The starting design was a 64-residue minibinder that lay against an acyl-CoA ligase from Streptomyces, holding on through a mix of nonpolar and charged contacts.

Target sequence: MPGTECRVADPDTGVPLGPGETGQVQVRGPQLMAGYLGESGPPADADGWFSTGDAGRIGPDGELYLADRLDDVFSYDSELVSPTAVEAVLAADARVEDCVAVGWPDPVHGALTWLGVVLADPAAPGLLDVLDSIVETANEQLAPHERIRRVEVLDTVPRTPAGKPERRSLRRALRLRAAAEAAV

Starting binder: MELLEFEPDLRDGRSVALLLDDDGIYVVLVIREDGDDITYITLRTKDEDEARETFEAIVKELRR

Computed backbone of the complex, before any changes:
């Protein structure tokens, strides 16, 4: 919309973030300030910014990239990780049929990147060496805080009819499993 | 969760663990510490024989 401004801000402090940093997408504009979004959305802050509930970043081209709901984003050492950005790196690998990234709770780092992967050839010999190769290739392209540290082979990625991963169920399951592992 | 079996010092800085959680699920993990620390969950099953066979097969593979 003409007159509408967008920025990416720290979801906890509201401070604007710089290029390359993942945060909450906020919008401001005359239509939004007149209550165009209605009462069902969150209220604007004192400066007129509405929080969208989406996570995004400003790319090197100056464009806004929207990838995730903020609820799906997780933190490694206080740096936010976009699950969809991790998944995009894996999508370029022909050995990966499908994948899903979720935060695995970790008492030291906050969360680790957990990758569920559906292999194009799950019956191929040398499964561990194939997984290592996939993960090493992906981790070379990921920022240190994004790097995959937990991996699980899946038969399928659970998805809604609209094709979105069912991340809420996965987050709940991984929280319980991580707590159980920490108790060992 | 209970650690049932653990085989350290396998090739490329790997170790293998067999665990049993409070819900009766056996879990086989392969842990790589050569460089980045990565954990692979290779199997989750209620079938103890399947879990132990998988653990032993992975250990054998990683010895040579």
């Amino acid at each position: 919309m003409p007159g509408t401004e967008c920025r990416v801000a720290d979801p906890d402090t509201g401070v604007p973030l710089g290029p390359g940093e993942t945060g909450q997408v906020q919008v401001r504009g005359p239509q939004l300030m007149a209550g165009y979004l209605g009462e069902s959305g969150p209220p604007a802050d004192a400066d007129g910014w509405f929080s969208t509930g989406d996570a995004g970043r400003i790319g090197p081209d100056g464009e806004l990239y929207l990838a995730d709901r903020l609820d799906d984003v997780f933190s490694y050492d206080s740096e936010l990780v976009s699950p969809t950005a991790v998944e995009a790196v894996l999508a370029a690998d022909a050995r990966v049929e499908d994948c899903v990234a979720v935060g695995w709770p970790d008492p030291v780092h906050g969360a680790l990147t957990w990758l569920g992967v559906v292999l194009a050839d799950p019956a191929a010999p040398g499964l561990l060496d194939v997984l290592d190769s996939i993960v090493e290739t992906a981790n070379e392209q990921l920022a240190p805080h994004e790097r995959i540290r937990r991996v699980e082979v899946l038969d399928t990625v659970p998805r809604t009819p609209a094709g979105k991963p069912e991340r809420r169920s996965l987050r709940r399951a991984l929280r319980l499993r991580a707590a159980a592992e920490a108790a060992v | 969760m209970e650690l049932l079996e653990f085989e350290p010092d396998l090739r490329d800085g790997r170790s293998v663990a067999l665990l049993l959680d409070d819900d009766g699920i056996y879990v086989v993990l392969v842990i790589r510490e050569d460089g980045d620390d990565i954990t692979y969950i290779t199997l989750r099953t209620k079938d103890e024989d399947e879990a132990r066979e998988t653990f032993e097969a992975i250990v054998k593979e990683l010895r040579r």

All structures and outcomes here were computed, so every statement about binding is a prediction from a modeled interface rather than a measurement.

The binder's Met1 rested on Ala180 and Val184 at the target's C-terminal end, and its helix placed Leu62 against the target's Leu128. Two binder loop residues, Arg14 and Arg32, formed salt bridges with the target's Asp132 and Glu136, respectively. Like charges also met: the binder's Arg44 leaned on the target's Arg177, and its Glu61 lay near the target's Asp129. This design served as the initial reference.

R32Y/D36Q/I38K was predicted to diminish binding. All three mutations fell in binder loops. Tyr32 lost the salt bridge to the target's Glu136, and position 36 had no lasting contact before or after. Lys38, like the isoleucine, only grazed the target's Arg149, but brought a positive charge toward it. No new contact appeared, and the reference was kept.

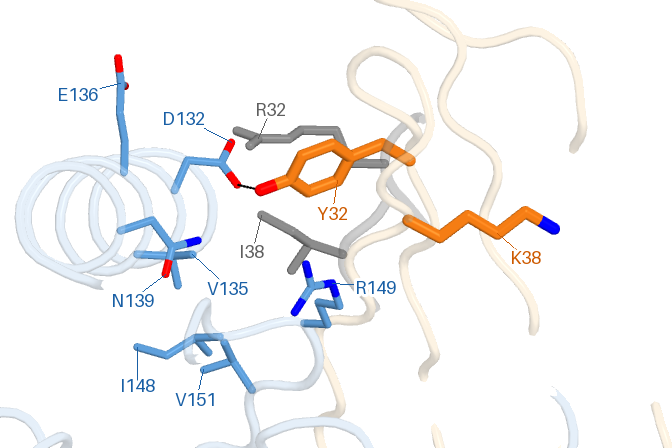
R32Y and I38K near the target's Glu136 and Arg149, with old side chains in gray, new ones in orange and target residues in blue. Dashes in these pictures mark polar contacts in a single prediction; a bond that most other predictions lack is treated as absent in the text.

M1V/I38Q/I41N was predicted to destabilize the complex severely, and no reliable binding arrangement emerged. In the reference, Met1 covered the target's Ala180 and Val184, while Ile38 and the strand residue Ile41 brushed its Arg149 and Val151. Valine has less reach than methionine, and asparagine is a poor strand former, but either explanation was only a guess.

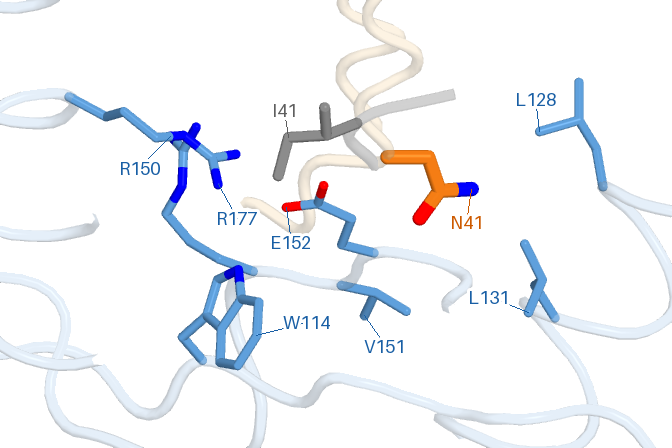
I41N laid onto the reference pose, near the target's Arg150, Val151 and Glu152.

I38T/I41T/T42V was predicted to boost binding and became the reference. Thr38 settled against the target's Arg149. On the binder's fourth strand, Thr41 formed a backbone-to-backbone hydrogen bond with the target's Val151 and rested against Glu152, while Val42 lightly touched the target's Leu128. Threonine favors strands and is smaller and more polar than isoleucine, which may have let the two backbones approach. The gain came despite Arg32 losing its bridge to the target's Glu136.

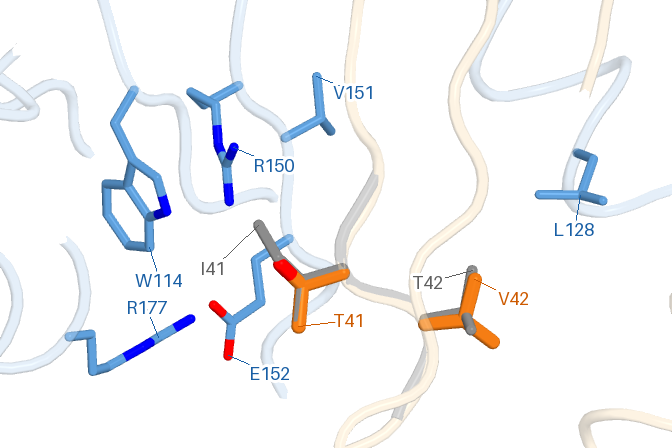
I41T and T42V with the target's Leu128, Val151 and Glu152.

With L29Q/I58L/E61H, the complex was predicted to be stabilized, and these mutations were carried forward too. On the third strand, Gln29 hydrogen-bonded to the target's Glu181, which leucine had merely brushed. In the helix, Leu58 kept a light touch on the target's Leu128, and His61 removed a negative charge near its Asp129. Elsewhere, the binder's Asp36 gained a salt bridge with Arg149 and its Tyr40 met Leu128, while its Arg11 and Arg14 lost bridges to Asp129. Better polar matching plausibly helped, though no mutation was tested alone.

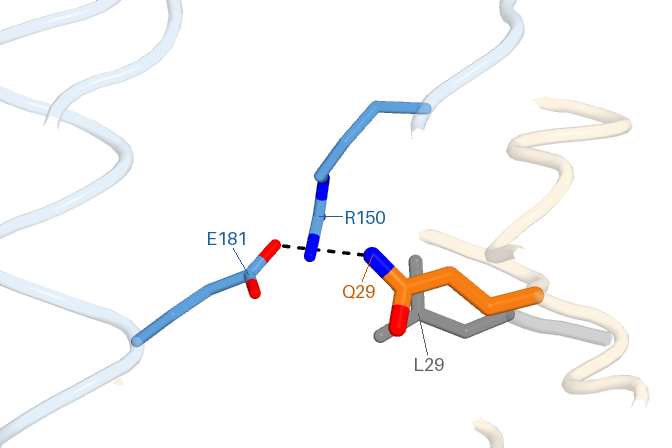
L29Q with the target's Glu181 and Arg150.

Q29K/V30T/R44K was predicted to diminish binding sharply. Lys29 turned the hydrogen bond with the target's Glu181 into a salt bridge. Lys44 gained another with the target's Glu152, staying near Arg177 but no longer resting on it, and the binder's Asp37 added a backbone hydrogen bond to Arg150. Thr30 still met the target's Leu128, now with a hydroxyl in place of a methyl. Exposed salt bridges often yield little because water competes for the charges, so they may not have repaid the poorer packing.

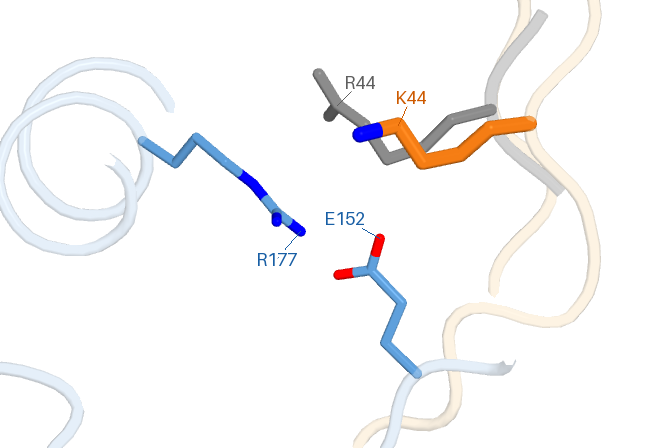
R44K between the target's Glu152 and Arg177.

A large destabilization was predicted for T38N/L58K/L62Y, whose placement on the target was uncertain. Thr38 had lain against the target's Arg149, and both helix leucines had faced its Leu128. Putting a charge and a bulky phenol beside that nonpolar side chain could have spoiled the fit, although the loop mutation might also have contributed.

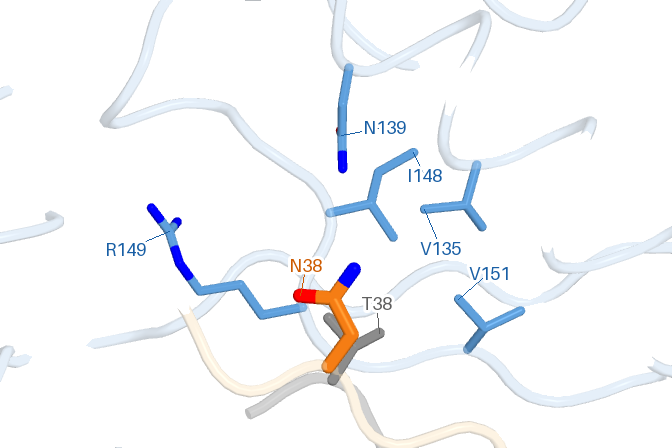
T38N near the target's Ile148, Arg149 and Val151.

T38D/Y40R/R44Q was predicted to diminish binding greatly, with no dependable pose to inspect. In the reference, Tyr40 on the fourth strand nestled among the target's Leu128, Leu131, Asp132, Val135 and Val151 and hydrogen-bonded to Asp132. Arginine would place a charge in that largely nonpolar pocket, making it a likely culprit. The design also replaced the side chains resting on the target's Arg149 and Arg177.

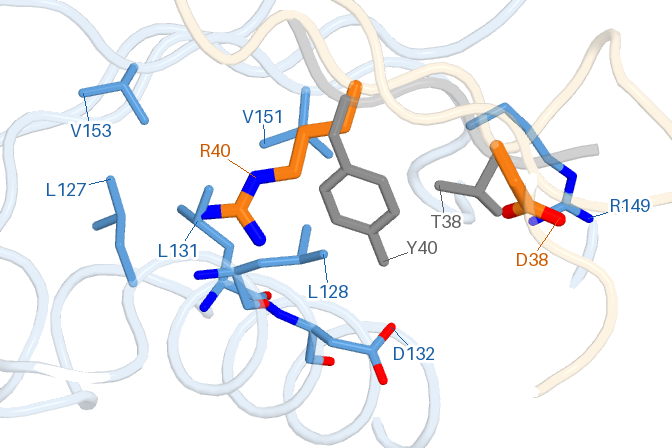
Y40R and T38D laid onto the reference pose, with the target's Leu128, Leu131, Asp132, Arg149 and Val151.

R44W/H61Y was predicted to destabilize the complex. Trp44 lay on the target's Arg177 without the charge repulsion, and Tyr61 hydrogen-bonded to its Asp129, which histidine had only skimmed. Both changes looked reasonable locally, but the binder's Tyr40 lost contact with the target's Leu128. The larger rings may have shifted the binder at the expense of that pocket.

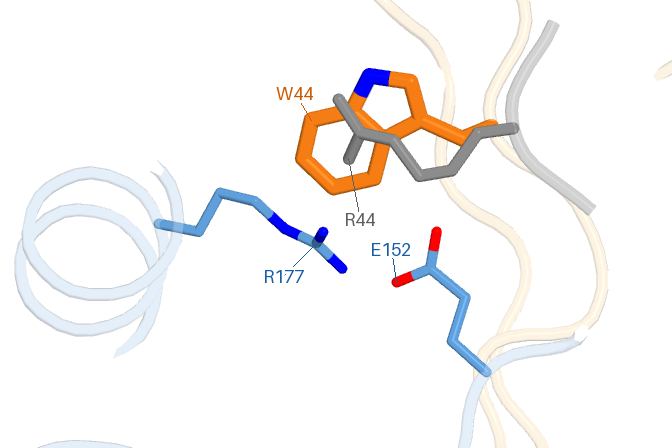
R44W beside the target's Arg177 and Glu152.

For L3D/R32M/L62F, the prediction was heavily diminished binding, and the binder could not be placed with confidence. Asp3 put a charge on the first strand where leucine had brushed the target's Val184. Met32 could not form the salt bridges that Arg32 made with Asp132 and Glu136 in this reference. Phe62 replaced a leucine lying against the target's Leu128, so both aromatics tried at that position had accompanied large losses, possibly through crowding.

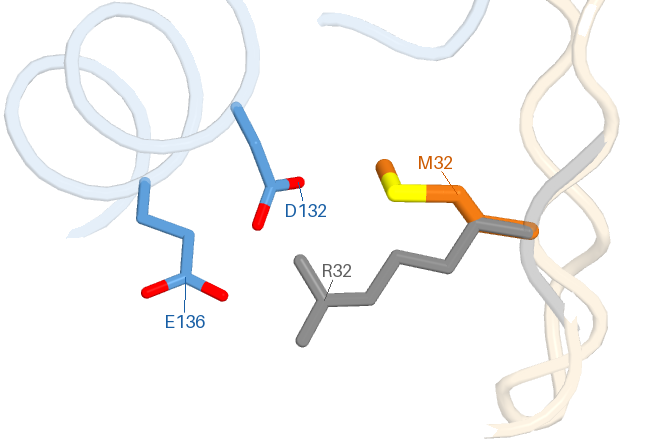
R32M laid onto the reference pose, near the target's Asp132 and Glu136.

V30I/Y40F was predicted to destabilize the complex strongly. Ile30 remained on the target's Leu128. Phe40 kept its contacts with the target's Leu131, Asp132, Val135 and Val151, but lost Leu128 and the hydrogen bond to Asp132, and the whole binder shifted. The tyrosine hydroxyl may have fixed the ring's position, or the extra carbon at 30 may have pushed the surfaces out of register.

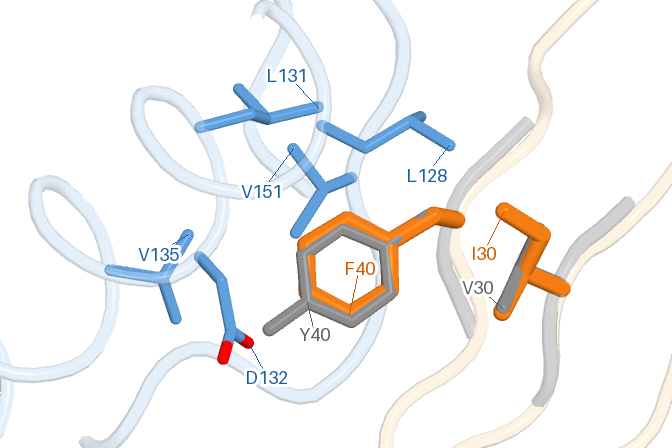
Y40F and V30I with the target's Leu128, Leu131, Asp132, Val135 and Val151.

R14A/R44K/H61N was predicted to diminish binding. Ala14 gave up the salt bridge to the target's Asp132, and Asn61 lost the faint contact with its Asp129. Lys44 again traded packing on the target's Arg177 for a bridge to Glu152, which apparently did not make up for the losses.

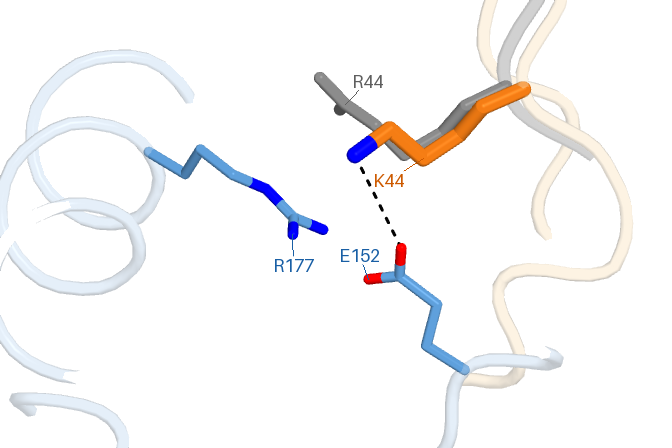
R44K with the target's Glu152 and Arg177.

The pair L3V/R32V was predicted to destabilize the complex. Val3 grazed the target's Val184 just as leucine had, while Val32 lost the bridges to its Asp132 and Glu136 and made no replacement contact. That was the visible difference, though valine's branched side chain could also have altered the loop's shape.

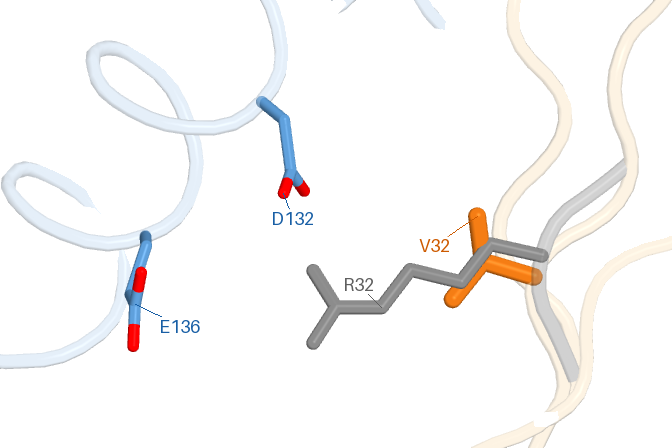
R32V near the target's Asp132 and Glu136.

M1E/E2Q/R32H was predicted to diminish binding markedly. Met1 had lain across the target's Ala180, Glu181 and Val184, whereas Glu1 lost that packing and brought a negative charge close to Glu181. The binder's Gln29 also lost its hydrogen bond to that glutamate, suggesting a disturbance across the whole patch. Gln2 no longer brushed the target's Val184, and His32 only grazed its Asp132 in place of the arginine's bridges.

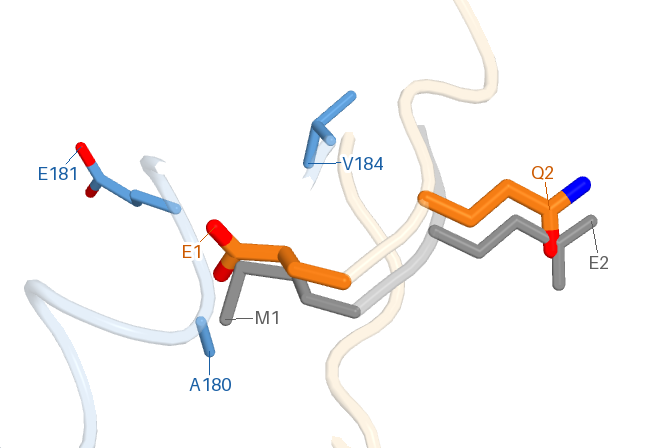
M1E and E2Q beside the target's Ala180, Glu181 and Val184.

R32P/F55Y was predicted to boost binding greatly and became the reference. Neither Pro32 nor the helix residue Tyr55 held a lasting contact with the target, and the bridges to Asp132 and Glu136 were gone. The gains lay elsewhere: the binder's Thr38 hydrogen-bonded to the backbone of the target's Ile148 and pressed against Arg150 and Val151, while its Asp36 stopped packing on Arg149. Proline restricts the backbone and may have shaped the loop to seat Thr38, but an indirect effect of Tyr55 could not be excluded. Arg32's bridges were evidently dispensable here, so their loss alone was a poor explanation for the earlier results.

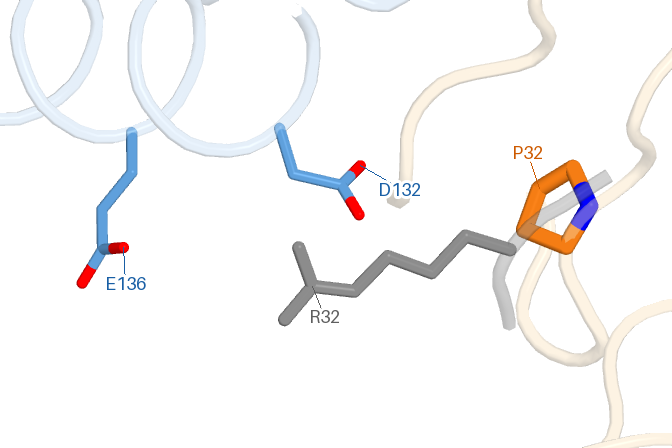
R32P near the target's Asp132 and Glu136.

R14S/L19I/R44N was predicted to destabilize the complex substantially. Ser14 lost the bridge to the target's Asp132, and Ile19, on the second strand, lost the leucine's contact with its Val184. Asn44 exchanged packing on the target's Arg177 for a hydrogen bond to Glu152. The binder's Thr38 gained contact with Val135, but its His61 left Leu128. Loosening several edges of the interface probably outweighed the additions, and the reference stood.

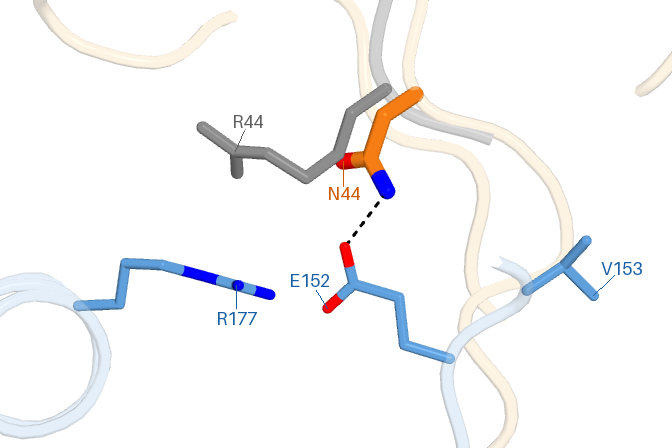
R44N with the target's Glu152, Val153 and Arg177.

The best design overall therefore carried L29Q/R32P/I38T/I41T/T42V/F55Y/I58L/E61H. It was predicted to bind far better than the start, with a confidently modeled interface.

Final binder: MELLEFEPDLRDGRSVALLLDDDGIYVVQVIPEDGDDTTYTVLRTKDEDEARETYEALVKHLRR

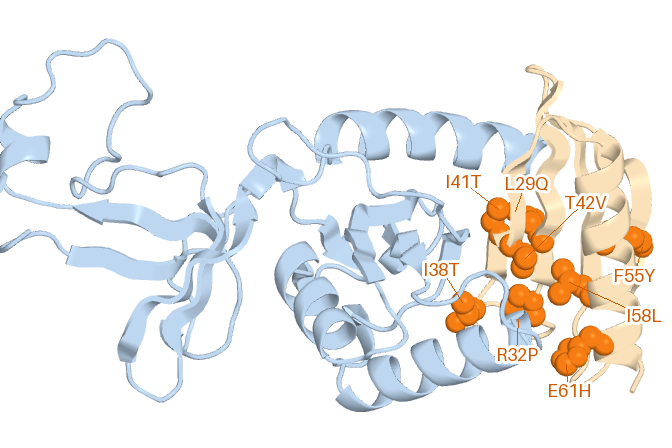
The final complex, with the target in pale blue, the binder in pale orange and the side chains that differ from the start as orange spheres.

The predictions favored a binder that paired a strand with the target's Arg149 to Val153 stretch, through the backbones of Thr39 and Thr41, with the small, polar Thr38 bonding to Ile148. Between those threonines, Tyr40 supplied both a ring for the nonpolar pocket and a hydroxyl for the target's Asp132. The target's Leu128 was best covered by modest aliphatic side chains, Val30, Leu58 and Leu62, with His61 alongside bonding to Asp129.

At the edges, the models preferred nonpolar Met1 and Leu19 on the target's Val184, a neutral hydrogen-bond donor at 29 for Glu181, and Arg14 for Asp132. Arg44 was worth keeping on the target's Arg177 despite the like charges, as was the pairing of Pro32 with Tyr55. The predictions argued against charged or bulkier residues around the target's Leu128, an acid near its Glu181, and trading packing for extra salt bridges. Because every design changed several residues, these preferences were inferences from combinations.